Biochemist: The target is a mixed lineage kinase domain-containing protein from Phytophthora.

Target sequence: MIPSDMDDLQVPGAGSVAETLLCIQHLCVHMDEARPACTRVATRLQNLQHELRRMSEEGHPPALESLAGYVEVFANFLQLLRKYHNKHHIFRVAEHQKMTERLKQINDQLVRVFAALDVGAPTNWDTSWQDDCRLQEQALTNSVDKSCNGLVTVT

Starting binder sequence: GLPKKEAKKYVKKQAKIYGKELHKILKKELKELGVEVEVDEEQSTNLLVLFVNRMIDKSPPKYFTEKQLEKNLELAMKHILKIIRQIFKEAQ

Folding the sequences together gives this model.
């Protein structure tokens, strides 16, 4: 089977969209506290890829200028995953705020990409995102407690 | 003394000073081991804030002096250094 033009799009700093999605899916498993949110973003990207492939196969590919955001979100997300996957809990705690801010930017970017490409977004997007973020923060609290074990407050 | 909420504000302010020191120590010690430092100054500061805030939350006293908070920042810094030193000791 010949890959579609959508799967062969090149991601800056990586390979094709198809190759980048596989790498993203592998790295998400190692995101610890951020695994739920990262896995959902990866699933959203996979769904977007499938929809764009369908549009292209039906003879209605998106305009090339509209695809810049699509490719860019893959690049940005892969960069985040490569930086933050599989870290010791002390470093995950240290880097949490910056990582979370970047992940929110990627989620916001993905929302805009769905809108720009006129691909239907799930109605539960905001609720699911907020739930993922809540679980991430709860898991972080547990990692902080683990790291603070044995530390005694001076009173 | 300061109630817990105001104590956390004081800690957030002062953690910038201790975070600079923590980062400087880590950069020096890890450089001597040939290890690139993965934690920058802002992240060092955020670690201290999170640790001391947790110490405050779990503490029975409801009021803290500024001296007590400075001592807790120092203790948190030493604890973080102990953890990080152990990680790299085991990696060798």

Structural biologist: All structures and outcomes here come from comparing computed models, not from measurements.

Biochemist: What happens in the first trial, Q68N with N72F?

Structural biologist: The binder's Gln68 rests against target Thr155, while Asn72 touches target Val154 and hydrogen-bonds to its backbone. The mutant is a far poorer predicted binder, so the starting design remains the current lead. Asn68 has no stable contact, and Phe72 touches Val154 without the hydrogen bond. A phenyl ring cannot replace an amide's polar grip, which may matter, though the two effects are entangled.

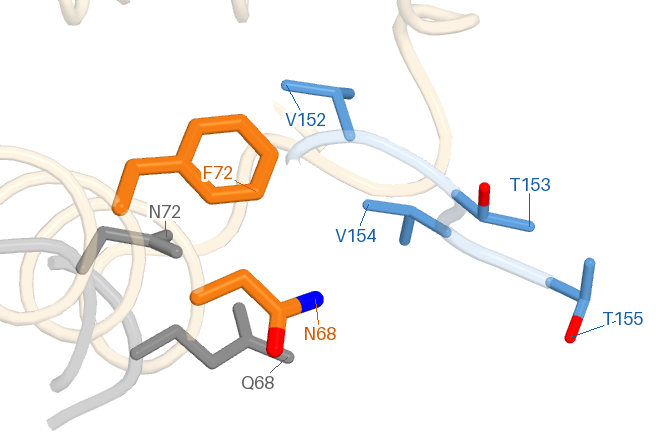
Q68N and N72F beside target Val152 to Thr155, with old side chains gray, new ones orange and target residues blue. Only one of the repeated predictions is pictured each time, with dashes for its possible hydrogen bonds; the discussion ignores those that don't recur across predictions.

Biochemist: What about R54G?

Structural biologist: Arg54, on the binder's second helix, lies against target Val144 and forms a salt bridge with Asp145. The mutation is expected to hurt. Glycine only grazes Asp145, so the cost probably reflects losing both charge pairing and packing, and perhaps some helix stability.

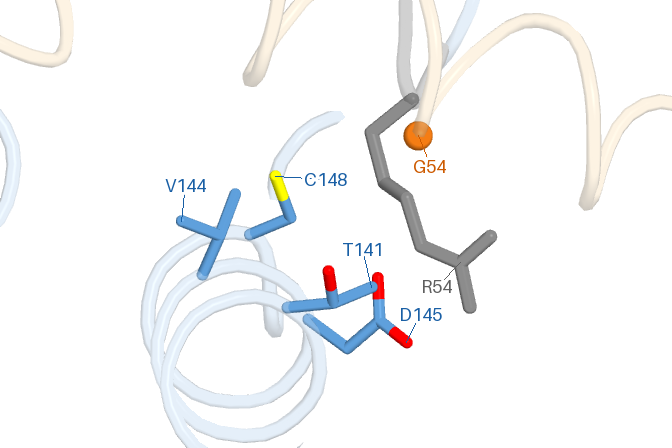
R54G with target Thr141, Val144, Asp145 and Cys148.

Biochemist: And K31E together with E36D?

Structural biologist: Neither Lys31 in the binder's first helix nor Glu36 in the following loop steadily touches the target. The calculation favors the pair, and this becomes the current lead. The new residues make no steady contact either, so the contacts don't explain the gain.

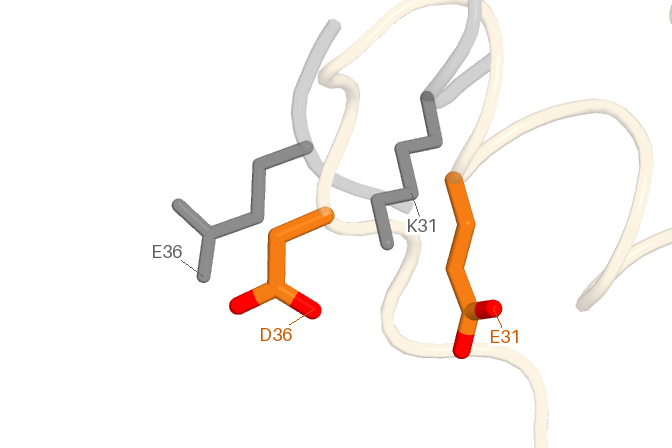
K31E and E36D, with no target residue near enough to draw.

Biochemist: How do L75I and A76K fare?

Structural biologist: On the binder's third helix, Leu75 meets target Val154 and Ala76 brushes target Leu151. These mutations are strongly disfavored by the calculation. No reliable binding arrangement emerges, so new contacts can't be described. A long, charged lysine may fit badly beside Leu151, but the branched isoleucine could also contribute.

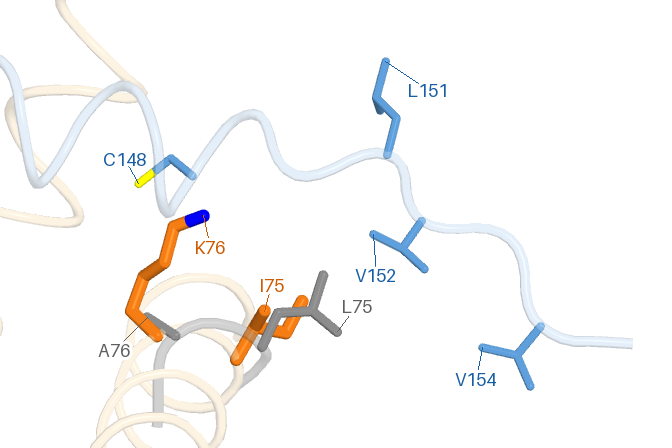
L75I and A76K with target Cys148, Leu151, Val152 and Val154.

Biochemist: What does F51Y do?

Structural biologist: Phe51, on the binder's second helix, sits against target Ile90, Ser147 and Cys148. Tyrosine gives a poorer predicted binder. It keeps those partners, reaches target Val144 and hydrogen-bonds to Ser147, but binder Met55, Pro61 and Asn72 lose interactions with the target's tail, Thr153 to Thr155. Accommodating the hydroxyl may shift the binder, trading a local gain for losses elsewhere.

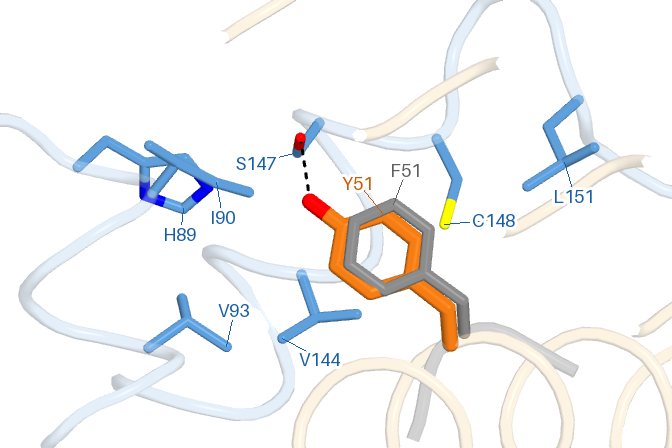
F51Y amid target residues including Ile90, Val144, Ser147 and Cys148.

Biochemist: What comes of pairing E38Q with N72I?

Structural biologist: The binder's loop residue Glu38 lies near the like-charged target Glu95, and Asn72 bonds to the backbone of target Val154. Together the mutations are expected to hurt. Gln38 removes the repulsion, but Ile72 loses the hydrogen bond and lies against target Thr153 instead. As with Phe72, the missing amide is a plausible cause, though it isn't isolated.

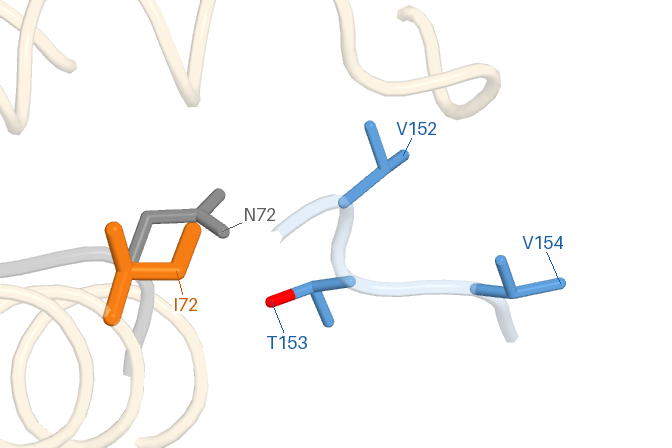
N72I with target Val152, Thr153 and Val154.

Biochemist: And A76P on its own?

Structural biologist: Binder Ala76 has only a glancing contact with target Leu151. The calculation strongly disfavors proline here. That light contact persists, but binder Met55 loses its backbone hydrogen bond to target Thr153, and Pro61 leaves target Thr155. Proline lacks the backbone hydrogen a helix needs, so it probably distorts the third helix.

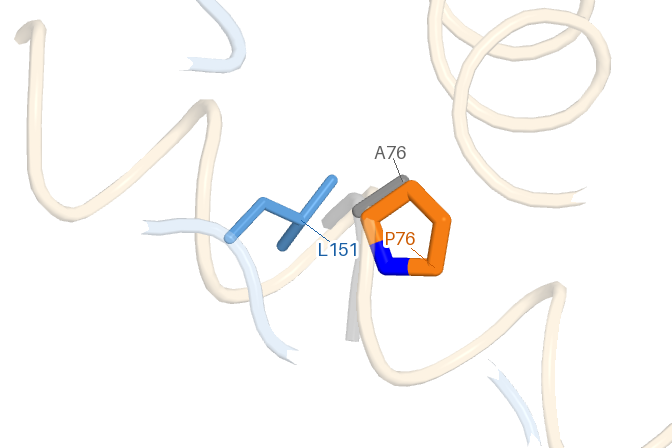
A76P beside target Leu151.

Biochemist: How does the I87Y trial turn out?

Structural biologist: Ile87, late in the binder's third helix, contacts target His88. The tyrosine version is a better predicted binder and becomes the current lead. Tyr87 keeps His88 and also reaches target Phe91, suggesting that a broad ring suits this aromatic patch.

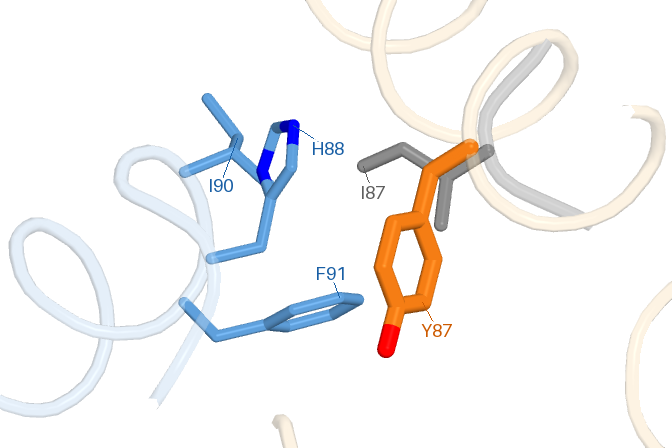
I87Y with target His88, Ile90 and Phe91.

Biochemist: What about L50D with M55V?

Structural biologist: On the binder's second helix, Leu50 skims target Val93 and Val144, while Met55 lies against target Leu151 and Thr153, with a backbone hydrogen bond to the latter. The pair is expected to hurt badly. The model cannot place the binder with confidence. Burying aspartate's charge beside two valines is likely costly, and Val55 has less reach and suits helices less well.

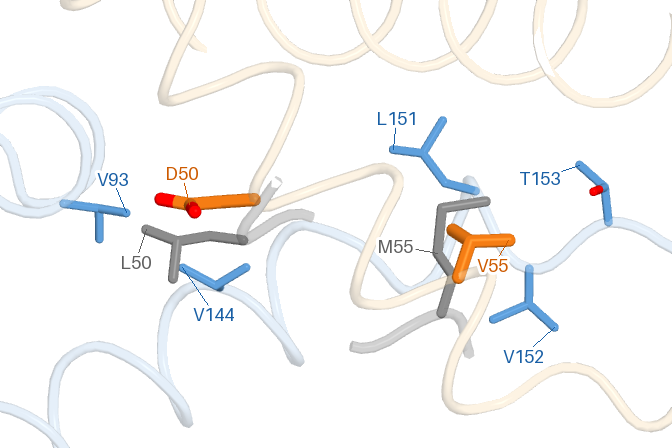
L50D and M55V with target Val93, Val144 and Leu151 to Thr153.

Biochemist: And L47W with L50V?

Structural biologist: Leu47, also on the binder's second helix, covers target Val93 and Ala94, next to Leu50's light contacts. This combination is disfavored by the calculation. Trp47 adds target Ile90 and Phe91, bonding to Ile90's backbone, and Val50 settles against target Val93 and Val144. However, binder Glu38 loses its salt bridge to target Lys87, and Val39 leaves Phe91. The bulky indole may displace that binder loop.

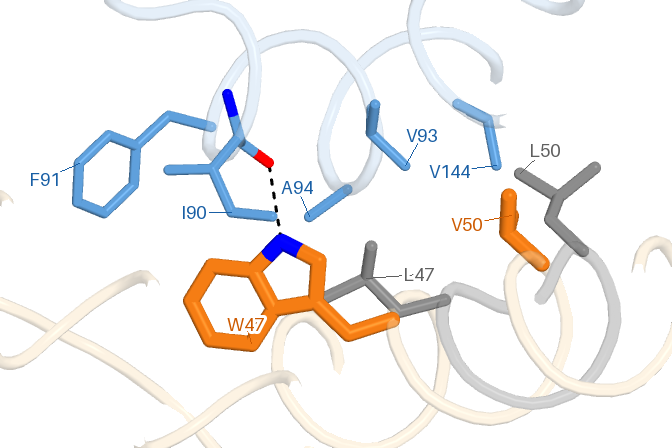
L47W and L50V with target Ile90, Phe91, Val93, Ala94 and Val144.

Biochemist: What do F64T and A76M do?

Structural biologist: The binder's loop residue Phe64 brushes the target's tail, as Ala76 does target Leu151. The result is a much poorer predicted binder. Thr64 makes no lasting contact, and Met76 presses on target Cys148 and Leu151 while binder Met55 loses Leu151. The new methionine may crowd out the old one, although losing the ring at 64 could matter too.

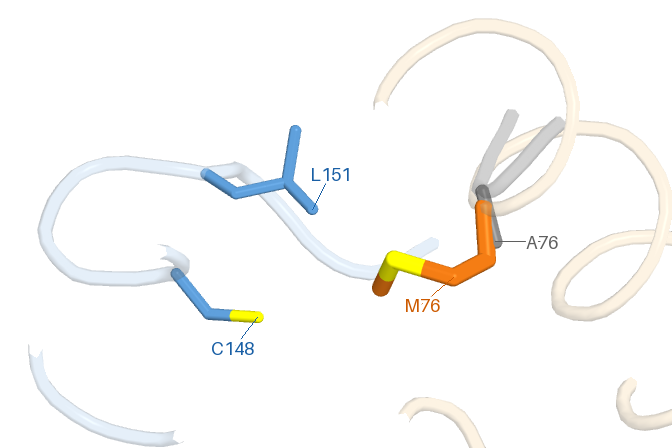
A76M with target Cys148 and Leu151.

Biochemist: How about R54L plus F88N?

Structural biologist: Binder Arg54 touches target Thr141 and Val144 and pairs with Asp145, while Phe88 on the binder's third helix meets target Phe91. The calculation disfavors this heavily. Leu54 retains only Val144, and Asn88 has no steady partner. Binder Lys58 picks up Asp145, apparently too little to offset losing both the arginine and the aromatic contact.

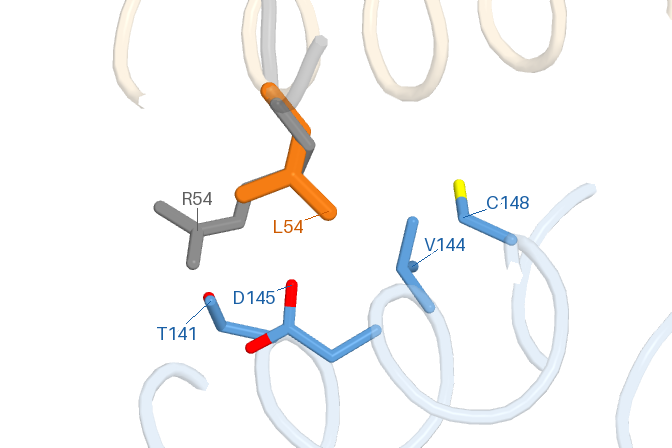
R54L with target Thr141, Val144, Asp145 and Cys148.

Biochemist: What follows from M55Q and P61S?

Structural biologist: Binder Met55 contacts target Leu151 and Thr153, and the loop residue Pro61 touches target Thr155. Predicted binding is about unchanged, and the current lead stays. Gln55 keeps both partners without the backbone hydrogen bond, while Ser61 loses its contact. That bond and the proline contact look dispensable, though new contacts with target Gly150 and Thr153 may compensate.

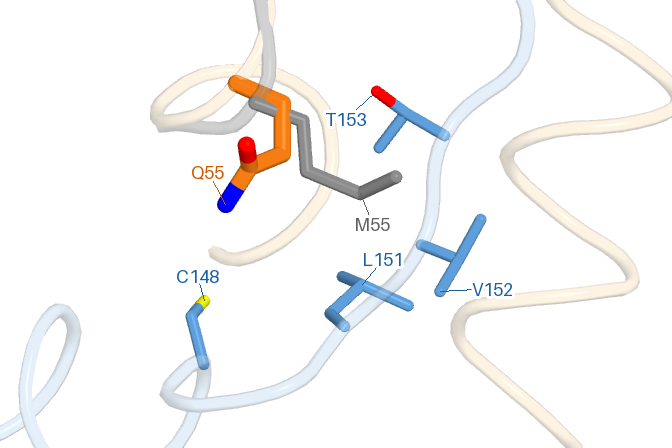
M55Q with target Cys148 and Leu151 to Thr153.

Biochemist: And R54E with P61V?

Structural biologist: Binder Arg54 supplies a salt bridge to target Asp145, and Pro61 rests on target Thr155. These mutations make a poorer predicted binder. Val61 preserves its contact, and Glu54 still lies against the target but puts a negative charge beside Asp145. Repulsion is the likely cost, even with binder Lys58 now pairing with that aspartate.

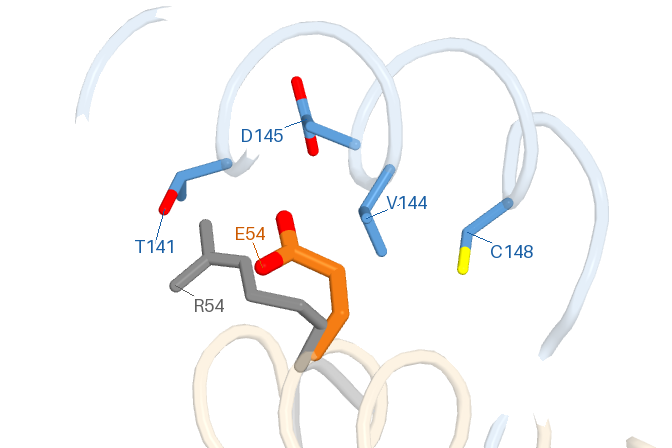
R54E with target Thr141, Val144, Asp145 and Cys148.

Biochemist: What is predicted for L47S with L75M?

Structural biologist: Binder Leu47 covers target Val93 and Ala94, whereas Leu75 now only grazes target Leu151, Val152 and Val154. The pair is expected to hurt greatly. Ser47 trades its packing for a hydrogen bond to Ala94's backbone, Met75 engages Leu151 and Val154, and binder Glu38 loses its salt bridge. Uncovering the hydrophobic patch under position 47 seems the likelier cause.

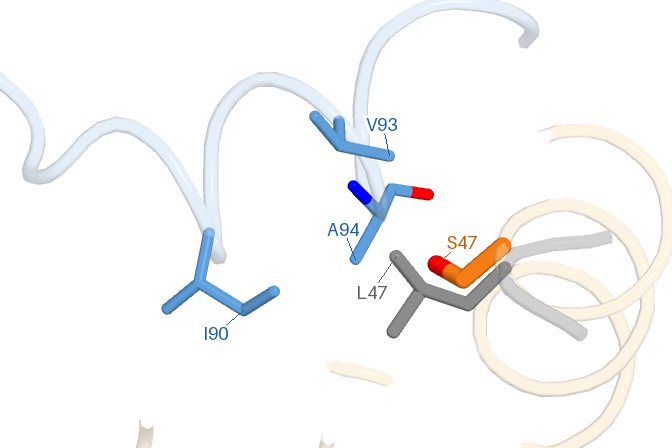
L47S with target Ile90, Val93 and Ala94.

Biochemist: How do Q43E and F51L fare?

Structural biologist: On the binder's second helix, Gln43 touches target Ala94 and Glu95, and Phe51 meets target Ile90, Ser147 and Cys148. These mutations are expected to help, and both enter the current lead. Glu43 adds target Lys98, whose positive charge may offset nearby Glu95. Leu51 gives up Ile90, while binder Arg54 gains Cys148 and Ile84 gains target Phe91. A smaller residue at 51 may let the helices settle better, but neither mutation can be credited alone.

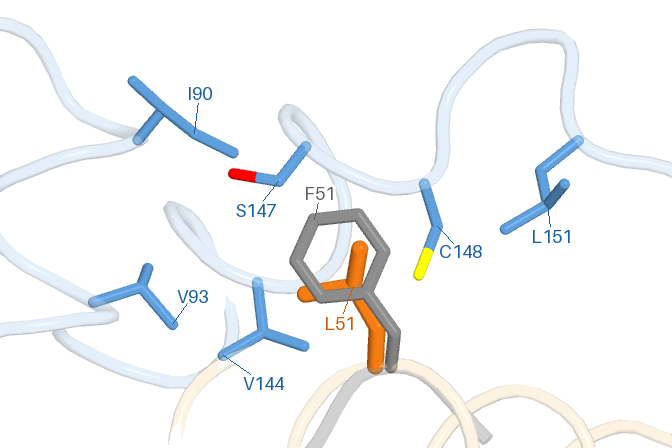
F51L amid target residues including Ile90, Ser147 and Cys148.

Biochemist: What about L51V?

Structural biologist: Binder Leu51 contacts target Ser147 and Cys148. The calculation has no real preference, so leucine stays. Val51 keeps only Cys148, but binder Ile80 reaches target Ile90 and Met55 makes its backbone bond to target Thr153, which may balance the loss.

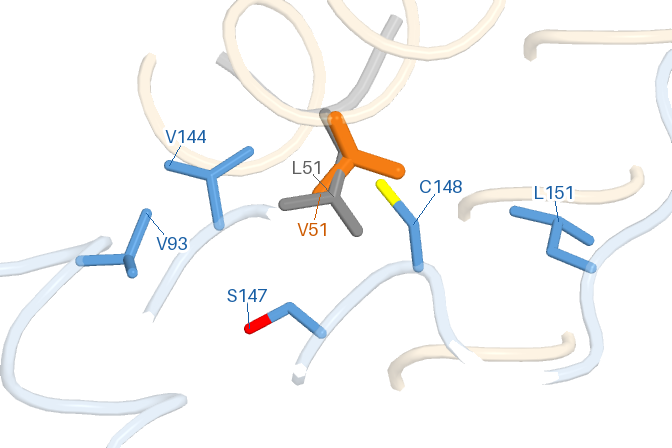
L51V with target Val93, Val144, Ser147, Cys148 and Leu151.

Biochemist: Which design is best overall?

Structural biologist: The one carrying K31E, E36D, Q43E, F51L and I87Y. It is a far better predicted binder than the start, with a confidently modelled interface.

Final sequence: GLPKKEAKKYVKKQAKIYGKELHKILKKELEELGVDVEVDEEESTNLLVLLVNRMIDKSPPKYFTEKQLEKNLELAMKHILKIIRQYFKEAQ

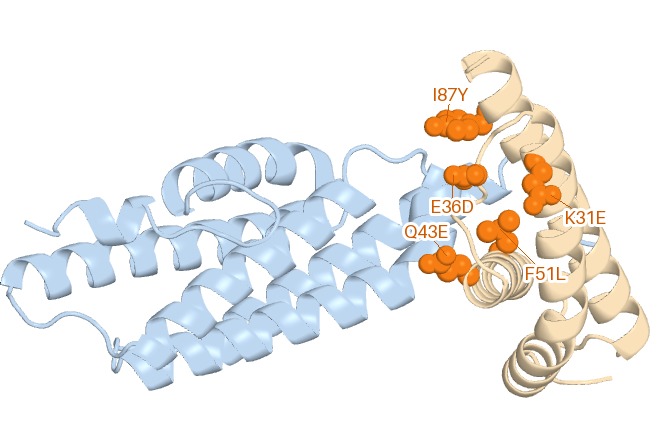
The final complex, with the target pale blue, the binder pale orange and side chains that differ from the start as orange spheres.

Biochemist: So what does this target want from a binder?

Structural biologist: The predictions favor a hydrophobic center with side chains of moderate size. That means leucine at binder position 47 over target Ile90, Val93 and Ala94, probably a nonpolar residue at 50, and leucine or valine at 51 against target Cys148. Aromatic rings at binder positions 87 and 88 appear to suit target His88 and Phe91, with I87Y the only gain traced to a single mutation.

Around that center, they favor binder Arg54 opposite target Asp145, acidic residues at 40, 42 and 43 near target Lys98, and Asn72 bonding to the backbone of target Val154. Much of this rests on paired mutations or on modelled contacts alone. Binder positions 55 and 61 seem to allow some variation.

They argue against proline or long side chains at 76, negative charge at 50 or 54, serine or tryptophan at 47, and tyrosine at 51. Extra contacts from a larger residue are not expected to help if it unsettles the rest of the interface.